# Designing a minibinder against the bacterial Pathogenicity locus protein

Target, the Pathogenicity locus protein (possibly a single domain): MIRQKEVVKDFQRIPGVGKSIAQDLWDMGFRSVSELENGNPDALYQGLCDLKGCQVDRCMLYVFRCAVYFASESSPDPELLKWWNWKD

Starting binder: HRRAERELWRLFRRLRRNRRAFRRFLRDVAEGRDISGLSRAERLLAEQLRDTGGAREILEAYREGPLSEEERAFPLRFYITQAVEEVRRQ

Structure prediction before any mutation:
Amino acid sequence: MIRQKEVVKDFQRIPGVGKSIAQDLWDMGFRSVSELENGNPDALYQGLCDLKGCQVDRCMLYVFRCAVYFASESSPDPELLKWWNWKD
Amino acid sequence: HRRAERELWRLFRRLRRNRRAFRRFLRDVAEGRDISGLSRAERLLAEQLRDTGGAREILEAYREGPLSEEERAFPLRFYITQAVEEVRRQ
């Protein structure tokens, strides 16, 4: 059995992701940061909306854009780790 | 719940309008200063900022010049919203 607390804590390395969103990622079925690699931020946003049963703050789409970048990039640009820079 | 939410949105407006208070608050949070003497709203926001590393990241952006009111409002609103959601979970 995967240690849920360890995984949820590791999700918090993602910019903008605290305890609550990290738990949401677990509840959405994610078990590691690497599973976000090459993910679709729009699908992640919709998945969170589905989990919550309502439309969540659009900033979560920007956080998910940053999260996919964070998971995909081995040498990330510090400016692109600022989730608010992923605003359209 | 409703009282805590109102206090958080009041804090949002105060920090949005007051660049010096905003910067001081972020610095205190990023430096790990004791926040137990702060209001409930301030502690809730500080916890979100510490959980995410957001205080340090915003301060780093601020080093290249003061953030405008709009630039402060955008990331600040997000962390306030997360604090409100945490309160609602209780």

All structures and binding outcomes here are computed predictions, and none comes from an experiment.

## 1. p.Glu86Thr

The change p.Glu86Thr, in binder helix 5, is predicted to be tolerated, with no real gain or loss. Neither glutamate nor threonine keeps a steady contact with the target, which probably explains the indifference. The starting binder remains the working design.

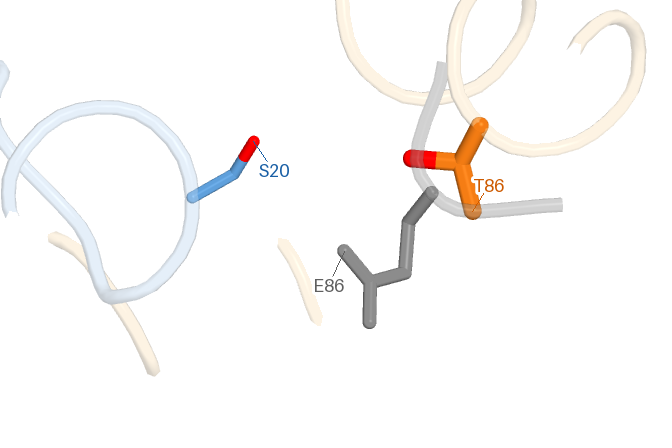
p.Glu86Thr near target Ser20, with the old side chain in gray, the new one in orange and target residues in blue. Dashes in these pictures mark polar contacts in a single prediction; the description keeps to bonds found in a majority of the models.

## 2. p.Tyr79Val

With p.Tyr79Val in helix 5, predicted affinity is lower. Binder Tyr79 hydrogen-bonds to target Trp83, and valine has neither the reach nor the hydroxyl to replace it. The variant cannot be placed reliably on the target, and tyrosine stays.

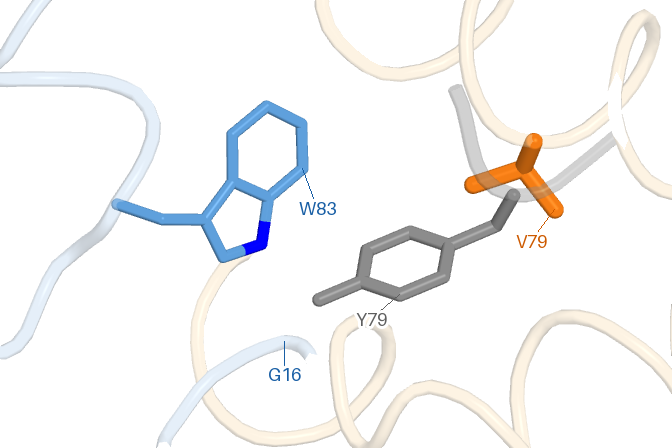
p.Tyr79Val beside target Gly16 and Trp83.

## 3. p.Asp51Ala

In helix 3, p.Asp51Ala is predicted to weaken binding. Binder Asp51 rests against target Lys19, a natural partner for an acidic side chain. Losing that charge pairing may be why the alanine variant has no clear binding mode.

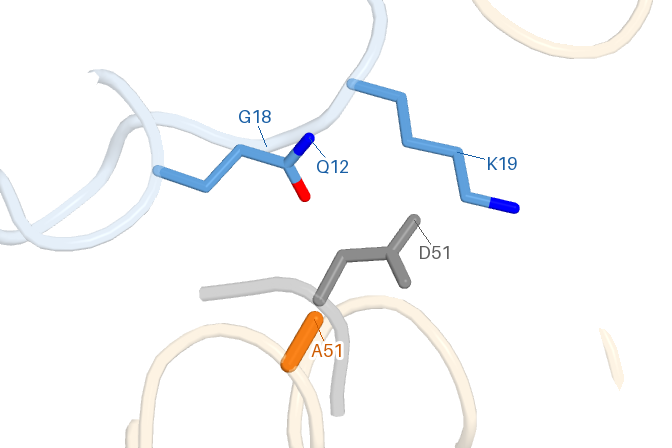
p.Asp51Ala with target Gln12, Gly18 and Lys19.

## 4. p.Glu57Ala

A binder carrying p.Glu57Ala in helix 4 is more likely to bind, by the model. The glutamate only grazes target Pro15, Lys82 and Trp84, whereas alanine settles against Trp84. A small nonpolar group plausibly suits the indole ring better than a carboxylate that prefers water. Ala57 joins the working design.

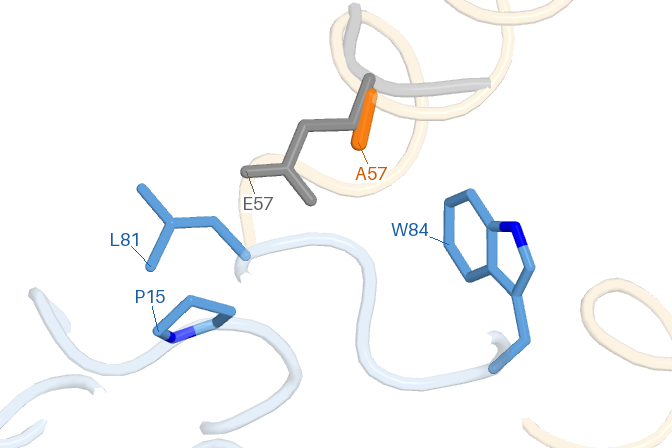
p.Glu57Ala among target Pro15, Leu81 and Trp84.

## 5. p.Arg77Leu

The helix 5 change p.Arg77Leu is predicted to be severely damaging. Binder Arg77 forms a salt bridge with target Asp57, which uncharged leucine cannot do. The variant has no dependable placement, suggesting that this part of the target needs a polar partner.

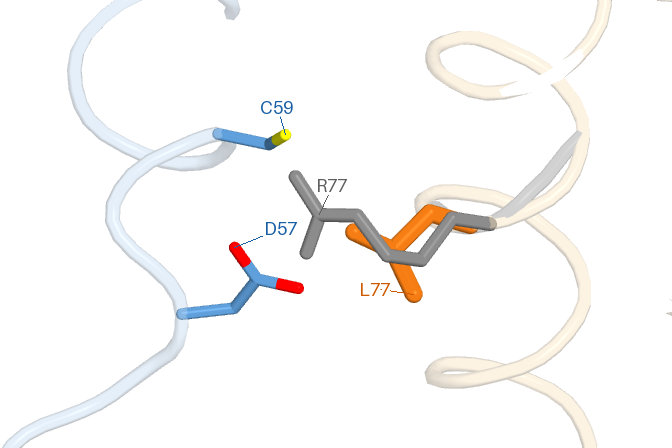
p.Arg77Leu laid onto the earlier design's pose, by target Asp57 and Cys59.

## 6. p.Glu64Arg and p.Phe78Trp

Together, p.Glu64Arg and p.Phe78Trp give a design that is inferior by the score. Binder Glu64 in helix 4 lies near the like charge of target Glu79, so arginine could in principle ease a repulsion. Binder Phe78 in helix 5 fits against target Ile21, Cys59, Met60, Val63 and Trp83, where tryptophan may be too bulky. The resulting complex is uncertain, and this step cannot separate the two effects.

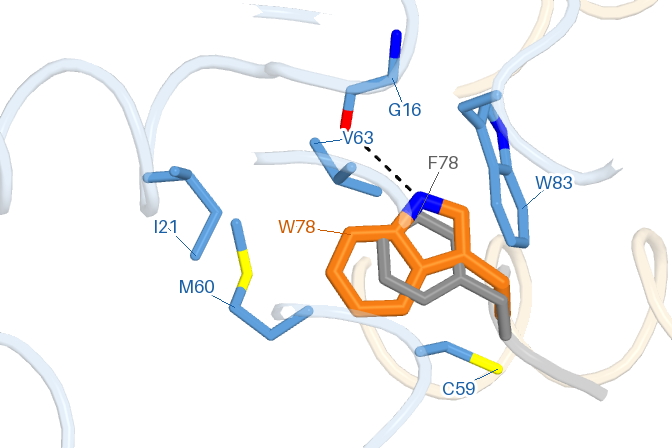
p.Phe78Trp amid target Gly16, Ile21, Cys59, Met60, Val63 and Trp83.

## 7. p.Arg19Glu

With p.Arg19Glu in helix 2, predicted affinity is higher. Neither residue has a lasting contact with the target. Elsewhere, binder Phe74 loses its packing against target Trp83, as does binder Gln82 against target Ile21. The contacts do not explain the gain, but Glu19 is carried forward alongside Ala57.

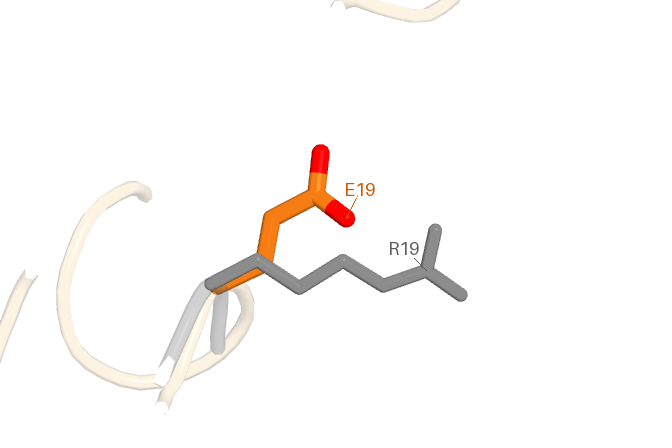
p.Arg19Glu, with no target residue close enough to be drawn.

## 8. p.Pro75Arg and p.Gln82Glu

The pair p.Pro75Arg and p.Gln82Glu, both in helix 5, is predicted to weaken binding greatly. Binder Pro75 lies against target Trp84, while binder Gln82 only brushes target Ile21. Both changes put charge beside nonpolar surface, so either could contribute to the lack of a convincing bound structure.

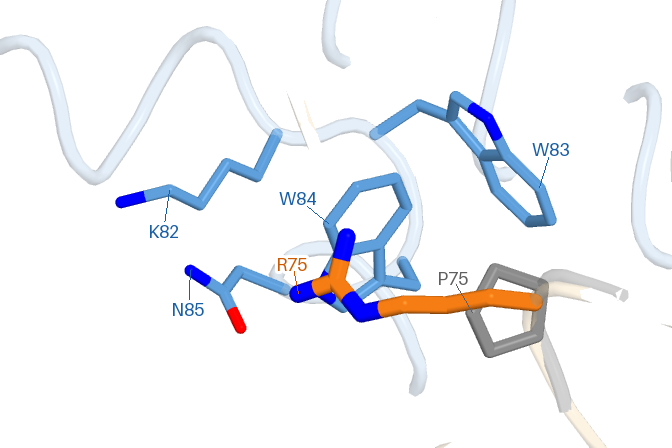
p.Pro75Arg laid onto the earlier design's pose, with target Lys82, Trp83, Trp84 and Asn85.

## 9. p.Glu64Ile and p.Phe74Tyr

Combining p.Glu64Ile with p.Phe74Tyr makes the design less likely to bind, by the model. Isoleucine trades the like-charge approach to target Glu79 for packing against target Pro78 and Lys82. In helix 5, binder Phe74 touches target Cys59, Tyr62, Trp84 and Lys87, and tyrosine keeps all but Tyr62.

The binder also shifts. Its Asp51 and Thr52 gain backbone hydrogen bonds to the target's Gly18 to Ser20 stretch, but lose a hydrogen bond to target Gln12 and packing against target Lys19 and Gly16. New contacts need not add up to a better design, and neither change is kept.

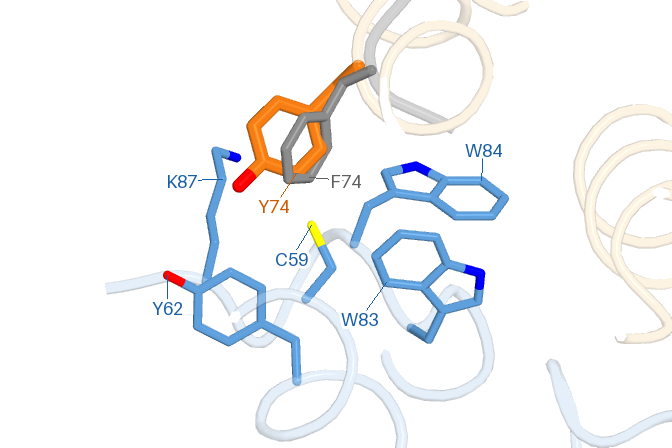
p.Phe74Tyr with target Cys59, Tyr62, Trp83, Trp84 and Lys87.

## 10. p.Arg77Leu and p.Arg89Asn

With p.Arg77Leu and p.Arg89Asn in helix 5, predicted affinity is much lower. In the working design, Arg77 now only skims target Asp57 and Cys59, and Arg89 skims target Ser20. Such light contacts hardly explain why the variant has no settled position, although step 5 shows that Leu77 alone can be very costly.

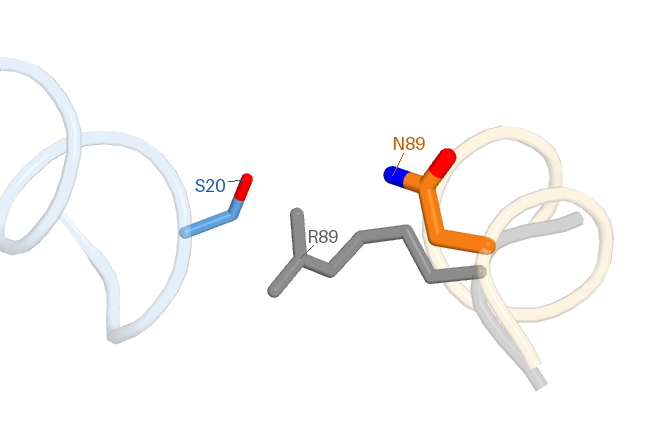
p.Arg89Asn laid onto the earlier design's pose, near target Ser20.

## 11. p.Phe74Pro

The p.Phe74Pro variant is far inferior by the score. Proline removes the aromatic ring that spans target Cys59, Tyr62, Trp84 and Lys87, and it also constrains the binder's backbone. No trustworthy complex emerges, consistent with that ring acting as an anchor.

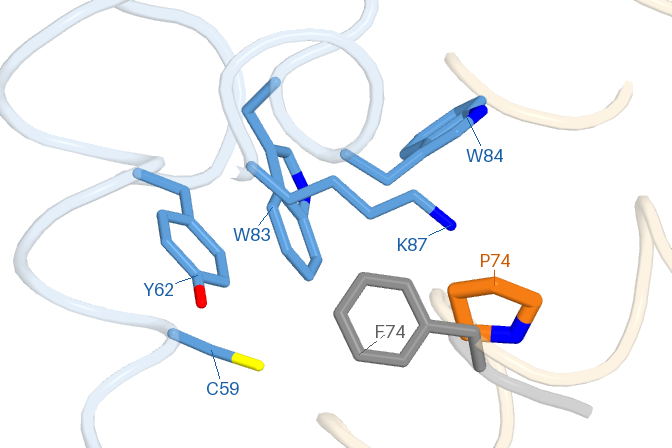
p.Phe74Pro facing target Cys59, Tyr62, Trp83, Trp84 and Lys87.

## 12. p.Arg77Lys and p.Phe78Trp

Pairing p.Arg77Lys with p.Phe78Trp is predicted to be highly damaging. Lysine keeps the positive charge near target Asp57 but is shorter and lacks arginine's flat, hydrogen-bonding tip. Tryptophan enlarges the ring that sits against target Cys59, Met60, Val63 and Trp83. Both changes look conservative, yet the binder's placement becomes unreliable, and the share due to lysine is unknown.

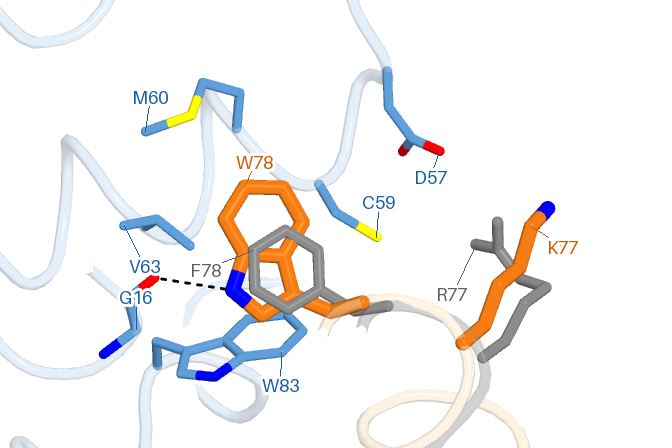
p.Phe78Trp and p.Arg77Lys with target Gly16, Asp57, Cys59, Met60, Val63 and Trp83.

## 13. p.Phe74Tyr

On its own, p.Phe74Tyr leaves the design much less likely to bind, by the model. Phenylalanine's contacts with target Cys59, Tyr62, Trp84 and Lys87 give way to an ill-defined complex, so the added hydroxyl appears to fit poorly. The milder loss in step 9, from the same working design, suggests that Ile64 partly offsets the tyrosine there.

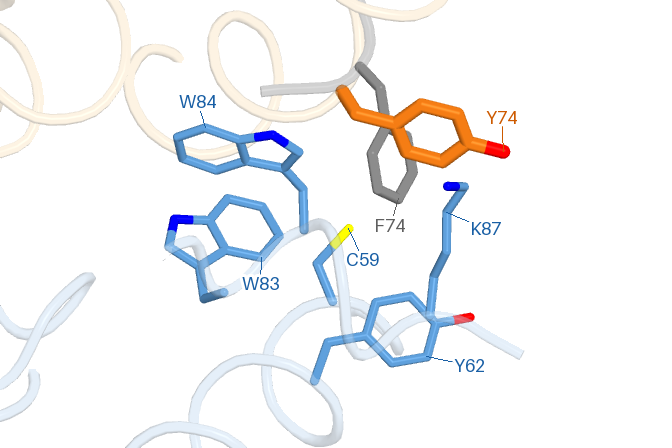
p.Phe74Tyr beside target Cys59, Tyr62, Trp83, Trp84 and Lys87.

## 14. p.Phe78Trp

Taken alone, p.Phe78Trp is predicted to weaken binding sharply. Phenylalanine nestles against target Cys59, Met60, Val63 and Trp83, while the tryptophan variant finds no clear seat. This hydrophobic patch probably lacks room for the larger ring, a reading that also fits steps 6 and 12.

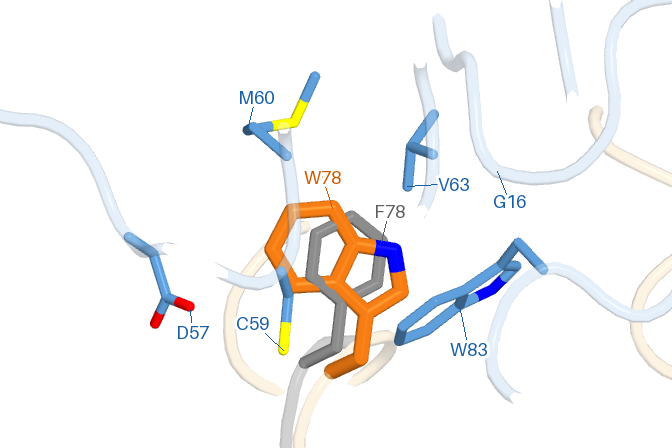
p.Phe78Trp among target Gly16, Asp57, Cys59, Met60, Val63 and Trp83.

## 15. p.Ile58Trp

After p.Ile58Trp in helix 4, predicted affinity is far lower. Binder Ile58 leans on target Trp84, as do binder Ala57, Phe74 and Pro75. A tryptophan may overcrowd this cluster, though the variant's complex is too uncertain to show how.

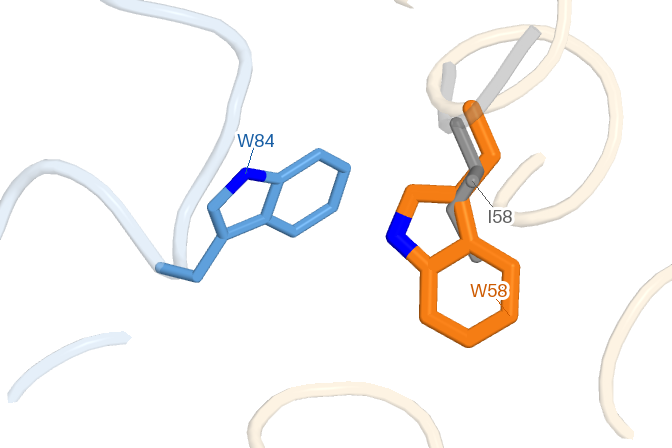
p.Ile58Trp next to target Trp84.

## 16. p.Asp51Lys

The charge reversal p.Asp51Lys is predicted to be very damaging. Aspartate has a backbone hydrogen bond with target Gln12 and rests against target Lys19. With lysine the binder moves, bonding backbone to backbone with target Lys19 and Ser20 and touching Ser20. Binder Thr52 loses its packing against target Gly16, and binder Ala57 against target Trp84, while binder Glu64 parts from target Glu79. Losing the acidic partner of Lys19 is a plausible cause, as in step 3, perhaps compounded here by repulsion.

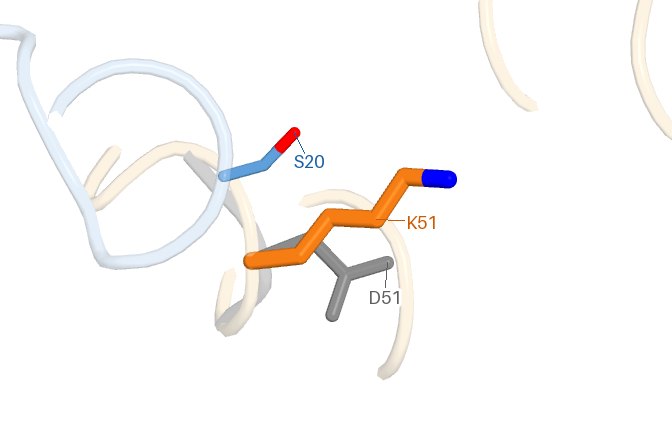
p.Asp51Lys near target Ser20, with the old binder laid onto the new pose.

## 17. p.Pro75Ile and p.Thr81Ser

The helix 5 changes p.Pro75Ile and p.Thr81Ser are together predicted to strengthen binding greatly. Isoleucine lies against target Trp84 as proline does, and serine, like threonine, only grazes target Asp57. Binder Phe74 also regains its contact with target Trp83. Isoleucine may cover the indole better or let the helix settle differently, but neither change is tested alone, so the credit belongs to the pair. Both enter the working design.

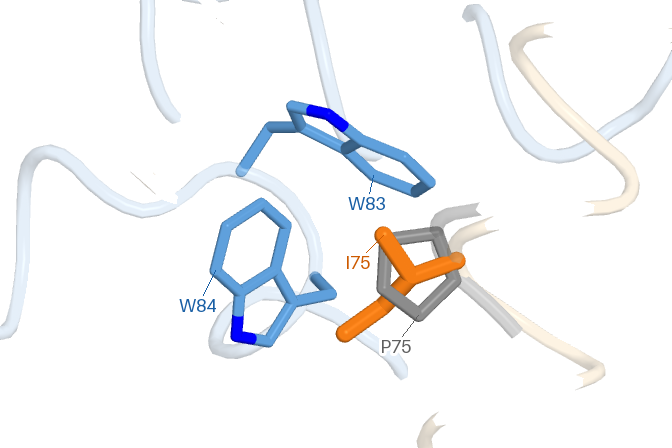
p.Pro75Ile beside target Trp83 and Trp84.

## 18. p.Ala57Leu and p.Ile75Phe

A design with p.Ala57Leu and p.Ile75Phe is markedly inferior by the score. Both new side chains still meet target Trp84, and Phe75 also reaches target Trp83. Binder Ala61 moves from target Lys82 to Trp84, and binder Glu64 gains a salt bridge with that lysine. However, binder Ile58 loses target Trp84, and binder Asp51 loses its hydrogen bond to target Gln12. The added bulk seems to displace useful contacts, though either change could be responsible.

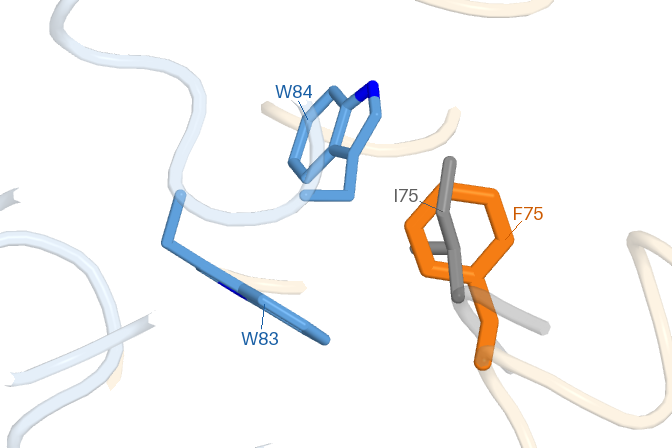
p.Ile75Phe beside target Trp83 and Trp84.

## 19. p.Phe74Tyr

In the working design that now carries Ile75 and Ser81, p.Phe74Tyr gives much lower predicted affinity. Tyrosine retains contact with target Cys59, Trp83, Trp84 and Lys87 and adds a hydrogen bond to the Trp84 backbone, while binder Glu64 gains a salt bridge with target Lys82. As in step 9, packing against target Tyr62 disappears. The new polar bonds apparently do not repay that loss or the cost of taking a hydroxyl out of water, and Phe74 stays.

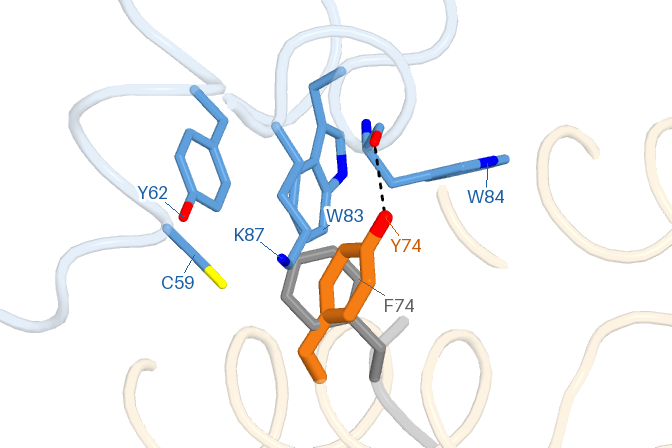
p.Phe74Tyr amid target Cys59, Tyr62, Trp83, Trp84 and Lys87.

## The resulting design

The best design comes from step 17 and carries p.Arg19Glu, p.Glu57Ala, p.Pro75Ile and p.Thr81Ser. It is far superior to the starting binder by the score, and its interface is predicted with confidence.

Final binder: HRRAERELWRLFRRLRRNERAFRRFLRDVAEGRDISGLSRAERLLAEQLRDTGGARAILEAYREGPLSEEERAFILRFYISQAVEEVRRQ

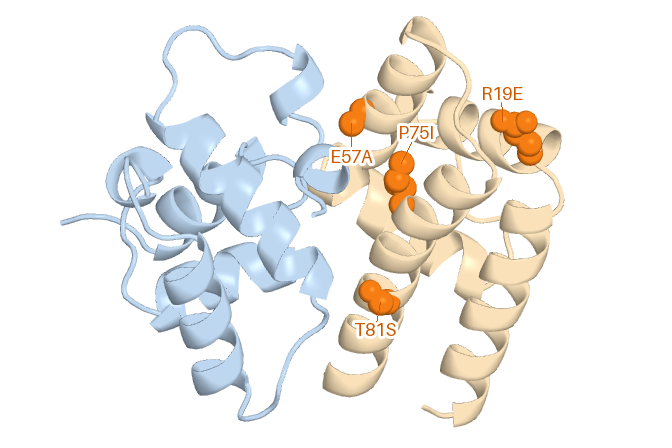
The whole final complex, with the target in pale blue, the binder in pale orange and the side chains that differ from the start as orange spheres.

## What this target wants from a binder

The predictions favor a closely fitted nonpolar surface around target Trp83 and Trp84. Binder helix 5 supplies most of it: Phe74 spans both tryptophans and target Cys59, Tyr62 and Lys87, while Phe78 meets target Cys59, Met60, Val63 and Trp83. Phenylalanine is preferred over every replacement tried at both positions. Binder Tyr79 adds packing and a hydrogen bond to target Trp83. Around target Trp84, the favored side chains are aliphatic: binder Ala57, Ile58 and Ile75, the last tested only together with Ser81.

Beside this core, the predictions favor complementary charges, with binder Asp51 forming a salt bridge to target Lys19 and binder Arg77 to target Asp57. Binder Thr52 against target Gly16 and Val17, and binder Ala61 against target Lys82, extend the interface, although neither is varied. Binder Glu19 is favored for no reason visible in the contacts.

The changes to avoid, by these predictions, are tryptophan at binder position 58 or 78, tyrosine or proline at 74, valine at 79, and removal of the negative charge at 51 or the positive charge at 77. Enlarging 57 and 75 together, or charging 75 and 82 together, is also disfavored. Extra hydrogen bonds and salt bridges do not rescue the variants here that disturb the existing packing.